The target was a lipocalin from Sulfitobacter sp. JL08, represented by a sequence that may be only one domain of the protein.

Target sequence: MTVMRYAAVSALVLGLTGCAPAPDLAGFRDVSAPIAATTRFEPQRLDGTWWVRAEFAQTPTAARQVRYVWNGDGSFDIGPLDGALVRHDVSEGARWAASGGAPEIWLLWVDTGYRTAALGTPDGSFGMILDRGAAGGIDRIAAARDIFDWFGYDLTRLRETQR

The starting design was an 88-residue minibinder: MSEEERVKKRRKKLLEHLGFDDIFEAAKEYYKKRGIKSASSFSEEDFEELEEIIRESLPGRSFGDEKSERKFIQQMKELILALLELQQ

Predicted starting complex, target first:
Amino acid sequence: MTVMRYAAVSALVLGLTGCAPAPDLAGFRDVSAPIAATTRFEPQRLDGTWWVRAEFAQTPTAARQVRYVWNGDGSFDIGPLDGALVRHDVSEGARWAASGGAPEIWLLWVDTGYRTAALGTPDGSFGMILDRGAAGGIDRIAAARDIFDWFGYDLTRLRETQR
Amino acid sequence: MSEEERVKKRRKKLLEHLGFDDIFEAAKEYYKKRGIKSASSFSEEDFEELEEIIRESLPGRSFGDEKSERKFIQQMKELILALLELQQ
């Protein structure tokens, strides 16, 4: 069978009802699905600089670096590479939050070498894949995507960041 | 490889990423020793024992609430049952 099918493409799926409920009014995950923070958590190993390789967003987002500074006292200072850092206190396990009612950030997964991390939150308002490098790590990035899928995130809304 | 085998490999890798591959092996050994060959042969006690095996891996893991914890356990039971290689 050597004939290729040229009309491959994306049949636009038209909703038969047209007025089906809009999913995800508040966030990027099914909040009725379970979510759990990882037990692999050595906070000092998150210290340093990370590339945001992908994140849940409504529109494409830019590649950027973030800094994690582990303070050794149960807190991180976190922020853009070239910007102000904000203190986040670690609560129980692999979860941390800034003061002022910000959503708590959960470490959903990190590889054993601490080179790739998946971060999220129960309400699904936030989710991103961090990696030490600007490129590469394809198997680890794929693992992070599988973790988000397992925890009910809508992968069709995961955006690879762009330069 | 078939789509079924590809899904099994992804799900097995997911167990490893979640840190439950040792729990999966414990479940395998338990049901092998009991001579249970398929989920259709499970008694209510067998399902309860699978849940207890899973619960041994939960200390230190944060779920936010009991409802999320129950759903995680159910999801894990389904994953482990799908991956069990107990004889038919």

The target's site included a helical face bearing Ala143, Asp146, Ile147, Trp150 and Phe151, a loop running from Ser32 to Arg40, and strand residues such as Arg95 and Trp109. The binder met it with helix 1, helix 4 and the loop preceding helix 4. All structures and changes in binding described here were computed predictions, not measurements. Each design was compared with the reference, the best design up to that point, initially the starting sequence.

The replacement L18F weakened the modelled interaction. In helix 1 of the binder, Leu18 had rested against the target's Ile147, Trp150 and Phe151, and with phenylalanine no reliable pose was obtained. Both side chains are hydrophobic, so the likely difficulty was fitting a larger, rigid ring into a space suited to leucine.

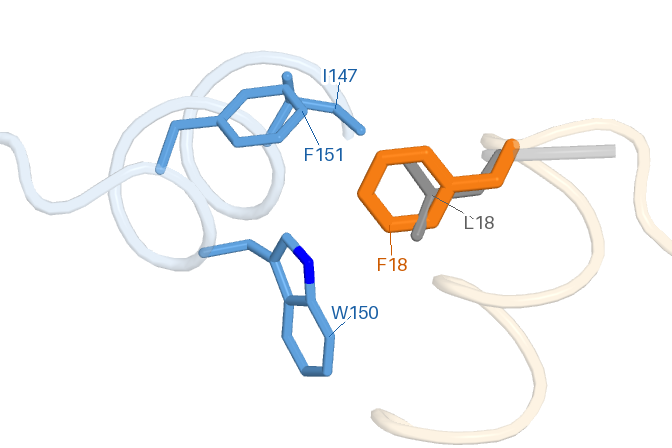
L18F beside the target's Ile147, Trp150 and Phe151, with the old side chain in gray, the new one in orange and target residues in blue. Only one of the repeated predictions is pictured each time, with dashes for its possible hydrogen bonds; the discussion ignores those that don't recur across predictions.

H17F was predicted to be severely damaging. The binder's His17, also in helix 1, had lain against the target's Trp109 and Ala143, whereas the new design could not be placed with confidence. Phenylalanine retains a flat ring but is larger and lacks histidine's polar nitrogens, and either difference may have mattered.

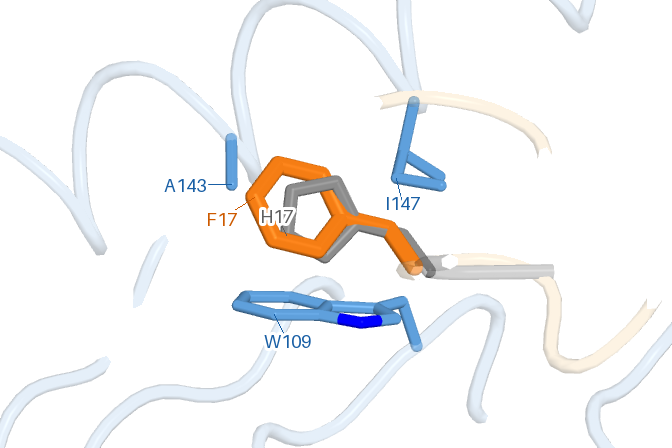
H17F laid onto the earlier design's pose, with the target's Trp109, Ala143 and Ile147.

With R10L, the modelled interface deteriorated sharply. Arg10 of binder helix 1 had formed a salt bridge with the target's Asp146, which an uncharged leucine cannot make. The pose became uncertain, suggesting that this charge pair helped to locate the helix.

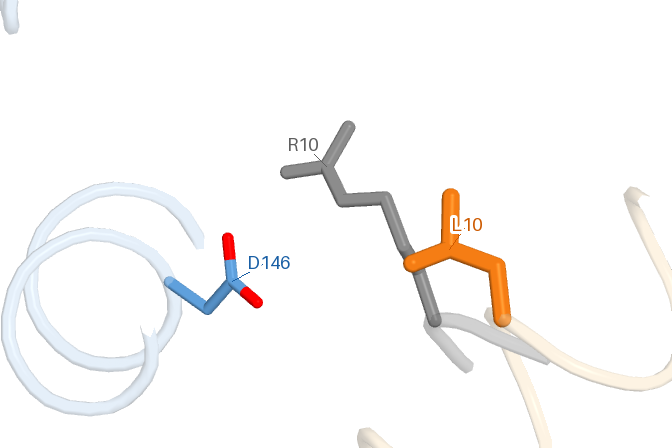
R10L laid onto the earlier design's pose, with the target's Asp146.

L79I, in helix 4, made the modelled interaction weaker. Like the leucine before it, the binder's Ile79 packed against the target's Trp150, and the binder's Leu14 gained a contact with the target's Asp146. However, binder Phe72 lost touch with target Ala36, and binder Gln75 lost its hydrogen bond to the Trp150 backbone. Isoleucine branches close to the main chain and may have shifted the way the helix sat.

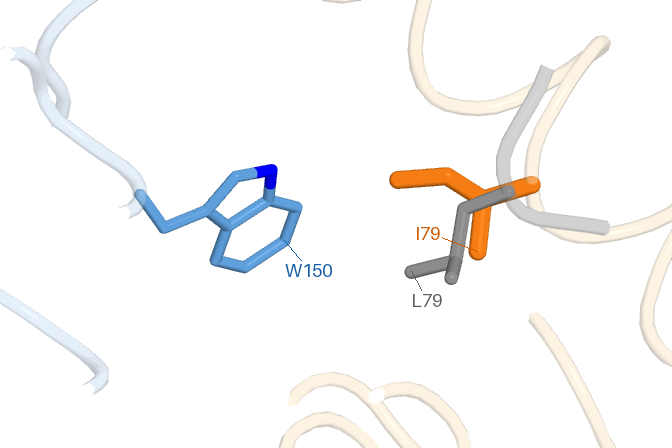
L79I next to the target's Trp150.

The design carrying L14Y had a much weaker modelled interaction. Leu14 in binder helix 1 had packed against the target's Trp150, and tyrosine left no dependable pose. Its long ring and polar hydroxyl were probably hard to accommodate between the two helices.

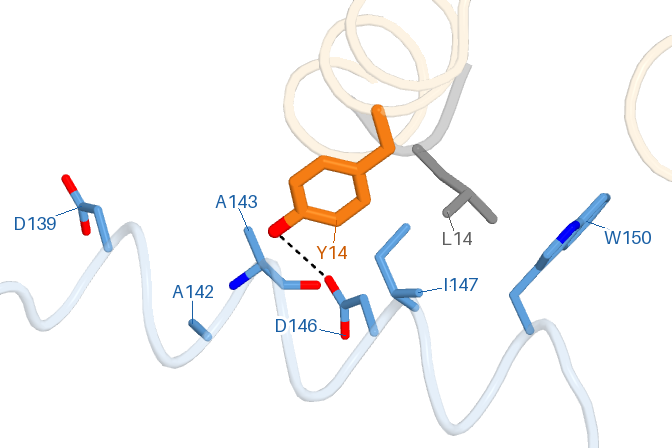
L14Y with the target's Asp139, Ala142, Ala143, Asp146, Ile147 and Trp150.

G64V was predicted to be advantageous. In the binder's loop, Gly64 had only grazed the target's Arg95 and Trp106, while valine packed against the target's Trp106 and Pro122. The binder's Ser62 gained a hydrogen bond to the backbone of target Glu92, and its Ser68 lost one to the backbone of target Ile35. A compact hydrophobic side chain apparently made use of a nonpolar surface that glycine had left uncovered. This design became the reference.

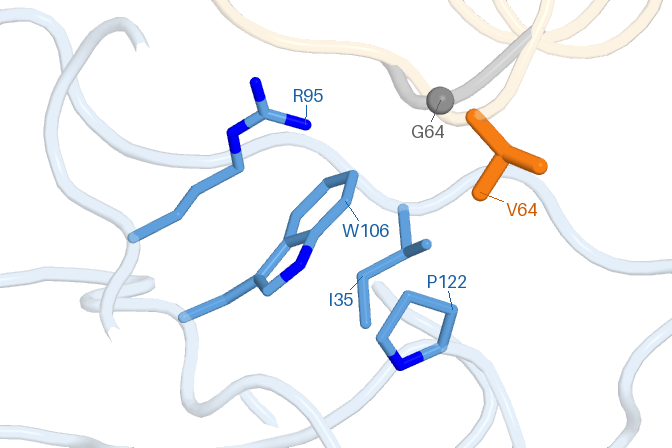
G64V among the target's Ile35, Arg95, Trp106 and Pro122.

When M76L was added, the modelled interface improved greatly. Met76 in binder helix 4 had packed against the target's Trp150, yet leucine made only marginal contact with it. Elsewhere, binder Phe72 gained packing against target Pro34, and the hydrogen bond from binder Ser62 to target Glu92 disappeared. These contacts did not readily explain so large a gain, although the shorter, less flexible leucine may have let helix 4 settle more favorably. The design with both G64V and M76L became the reference.

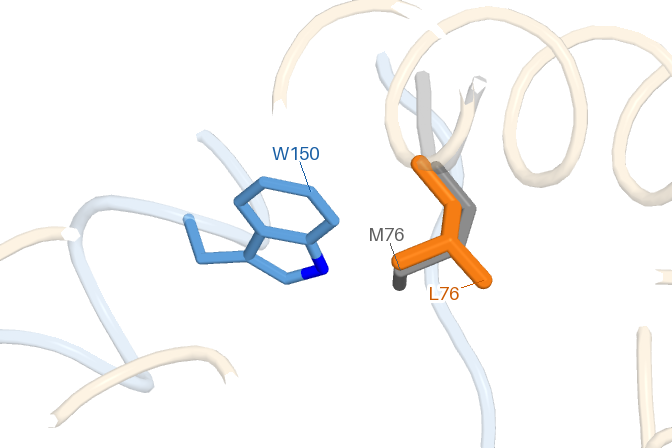
M76L beside the target's Trp150.

R61N greatly weakened the modelled interaction. Arg61 in the binder's loop had lain along the target's Ala36 and Thr39. Asparagine instead packed against and hydrogen-bonded to the target's Glu92, while its backbone bonded to the target's Arg95. The binder's Pro59 reached target Thr39, but packing was lost between binder Leu14 and target Asp146, and between binder Ser62 and target Arg95. The new polar contacts seemingly could not substitute for a long side chain lying across the target's loop.

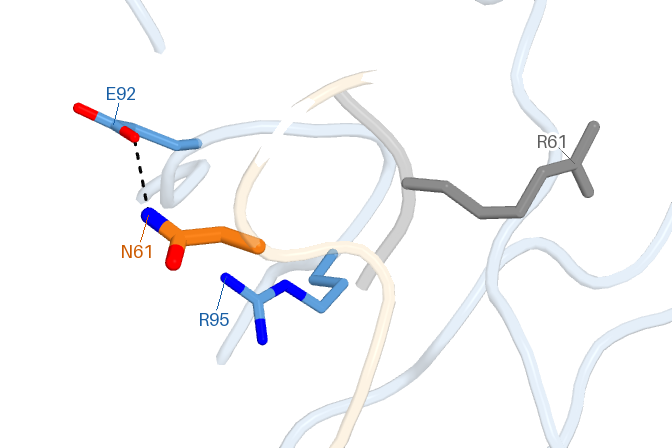
R61N with the target's Glu92 and Arg95, the old binder laid onto the new pose.

R10G was predicted to be damaging. The binder's salt bridge to the target's Asp146 was removed, and glycine made no lasting contact in its place. Glycine also tends to destabilize helices, but the loss of positive charge, shared with R10L, was the simplest explanation for both results.

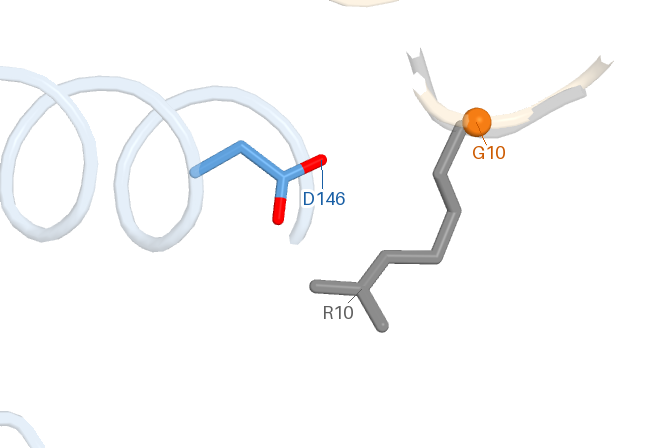
R10G opposite the target's Asp146.

The modelled interface deteriorated markedly with L14Q. In this reference, the binder's Leu14 packed against both Asp146 and Trp150 of the target, whereas glutamine scarcely reached either. The binder's His17 also lost its packing against the target's Trp109. A polar amide was probably a poor substitute for leucine's hydrophobic surface beside the tryptophan.

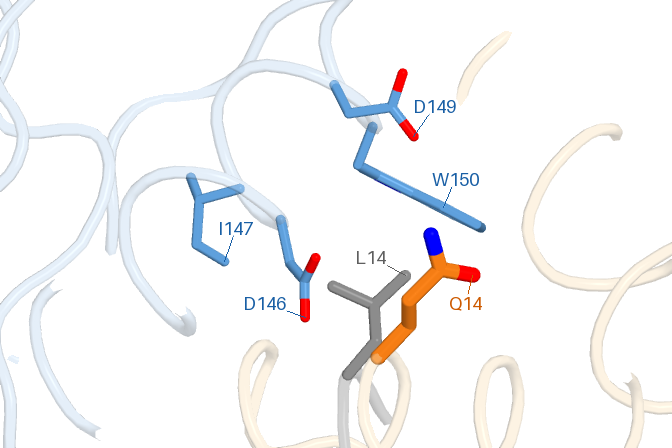
L14Q with the target's Asp146, Ile147, Asp149 and Trp150.

S40E was predicted to be tolerated, with essentially no change. Neither serine nor glutamate at this binder loop position made a persistent contact with the target, so the added charge presumably had little to act on. The replacement was not carried forward.

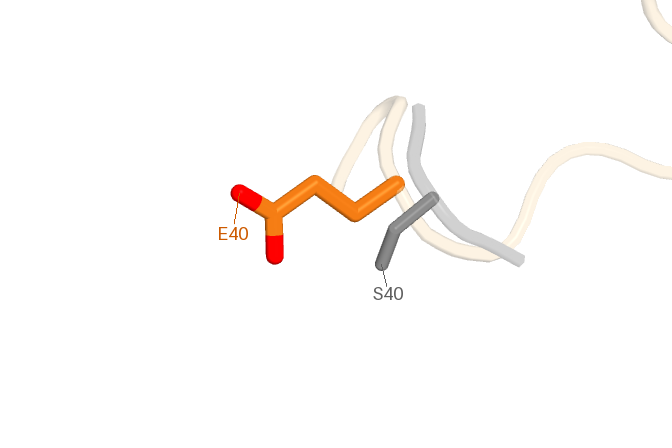
S40E, with no target residue close enough to be drawn.

With K71M, the modelled interaction became weaker. Lys71 in binder helix 4 had hydrogen-bonded to the backbone of the target's Ser32 and packed against its Pro34. Methionine kept the Pro34 contact and added one with the target's Ala33, while binder Arg10 gained packing against target Asp146. It could not reproduce the hydrogen bond, however, suggesting that lysine's amino group was worth more than the extra packing.

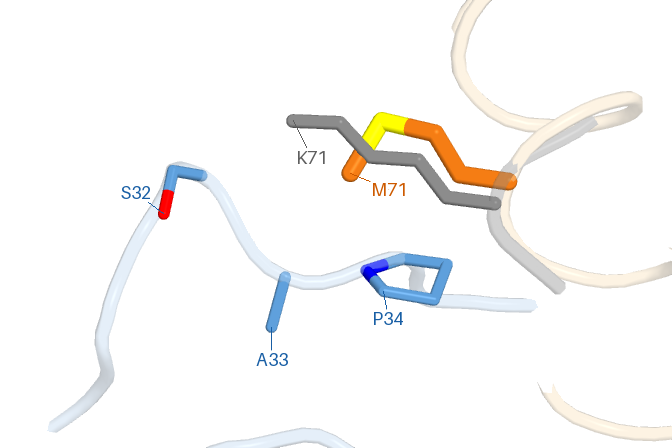
K71M along the target's Ser32, Ala33 and Pro34.

R61A was predicted to be highly damaging. Where the binder's arginine had covered the target's Ala36 and Thr39, alanine merely brushed its Ala37 and Thr39. Binder Gln75 gained a contact with target Pro34, but, as with R61N, binder Leu14 and Ser62 lost their packing against target Asp146 and Arg95, respectively. That two shorter residues had the same effect suggested that arginine's reach helped to position the binder beyond its own contacts.

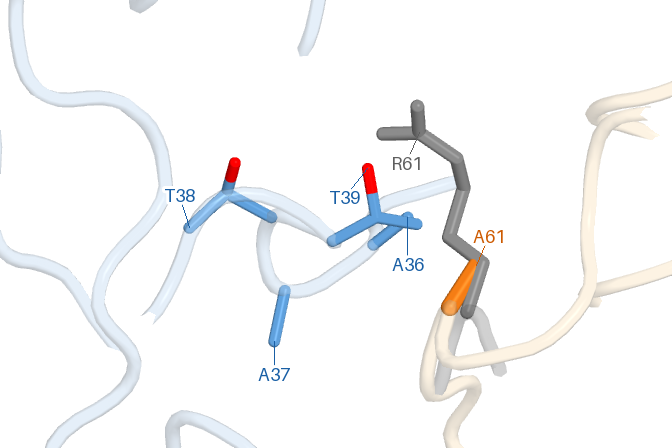
R61A beside the target's Ala36, Ala37, Thr38 and Thr39.

L14V weakened the modelled interaction. Valine still packed against the target's Asp146 and Trp150, and the binder's Arg11 formed a new salt bridge with the target's Asp149, but the backbone of binder His17 lost its hydrogen bond to target Trp109. The penalty was smaller than for glutamine or tyrosine. Position 14 thus appeared to need an aliphatic side chain, with leucine's length and shape fitting better than valine's.

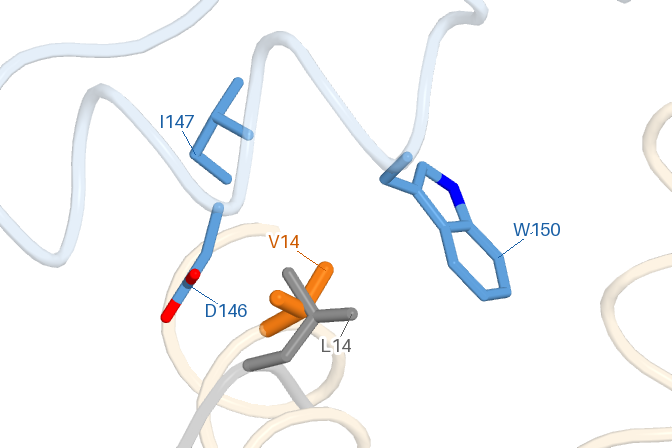
L14V with the target's Asp146, Ile147 and Trp150.

H17F, now made in the reference containing G64V and M76L, caused the modelled interface to deteriorate. Phenylalanine preserved the binder's packing against the target's Trp109 and Ala143, as well as the backbone hydrogen bond to Trp109, and only the contact between binder Leu14 and target Asp146 was lost. The contacts explained little, though the larger ring may have nudged helix 1. The effect was milder than in the starting design, but histidine was favored in both settings.

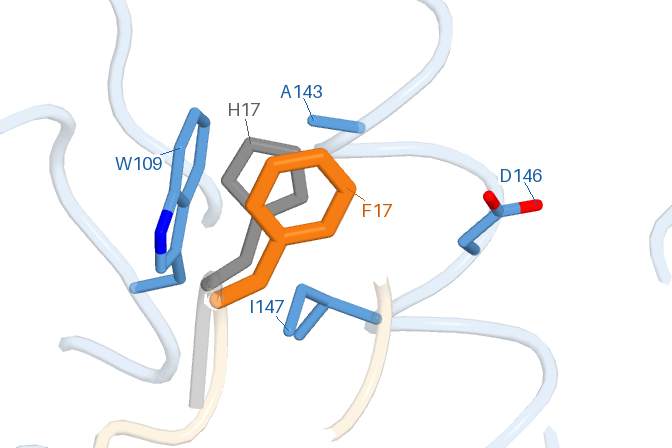
H17F with the target's Trp109, Ala143, Asp146 and Ile147.

F63V left the modelled interaction about as strong as before. Phe63 in the binder's loop had packed against the target's Ala36, whereas valine packed against the target's Arg95 and took over from binder Ser62 the main-chain hydrogen bond with target Ala37. The backbones of binder Gly60 and Arg61 gained hydrogen bonds to target Thr39, while Arg61 lost its packing there and binder His17 lost its backbone bond to target Trp109. The loop seemed to have found an alternative arrangement in which gains and losses balanced, and the reference was retained.

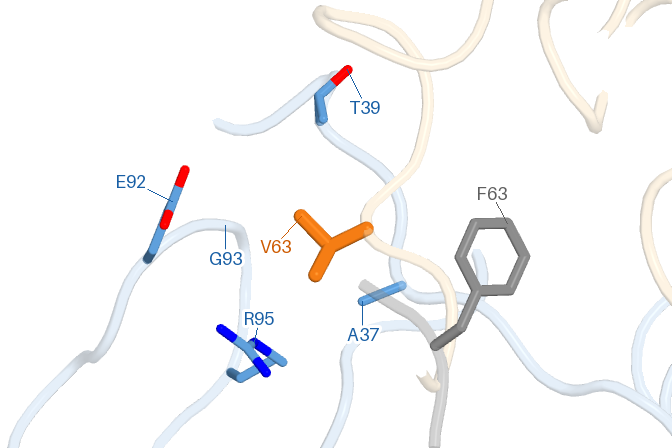
F63V with the target's Ala37, Thr39, Glu92, Gly93 and Arg95, the old binder laid onto the new pose.

The best design overall carried G64V and M76L. Its interface was predicted with confidence, and its modelled interaction was far stronger than that of the starting design.

Final sequence: MSEEERVKKRRKKLLEHLGFDDIFEAAKEYYKKRGIKSASSFSEEDFEELEEIIRESLPGRSFVDEKSERKFIQQLKELILALLELQQ

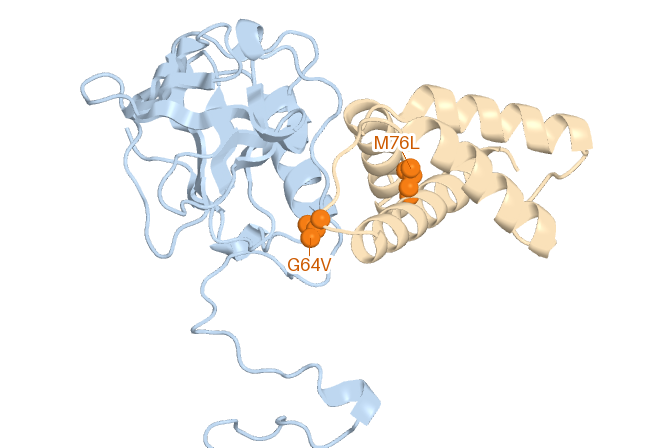
The whole final complex, with the target in pale blue, the binder in pale orange and the side chains that differ from the start as orange spheres.

Taken together, the predictions favored a binder that surrounded the target's Trp150 with leucines, at positions 14, 18 and 79, and had leucine rather than methionine nearby at 76. Around this hydrophobic center, they favored Arg10 to pair with the target's Asp146, His17 against its Trp109 and Ala143, and Lys71 to bond to its Ser32 backbone. In the binder's loop, the long Arg61 was preferred across the target's Ala36 and Thr39, and a small hydrophobic residue, Val64, against its Trp106 and Pro122. Binder Ser62, Phe72 and Gln75 also contributed contacts but were never varied, while positions 40 and 63 each accepted the replacement tried. The changes to avoid, according to the predictions, were larger aromatic rings at 14, 17 or 18, beta-branched residues at 14 or 79, a polar side chain at 14, loss of the basic group at 10 or 71, and a shorter side chain at 61.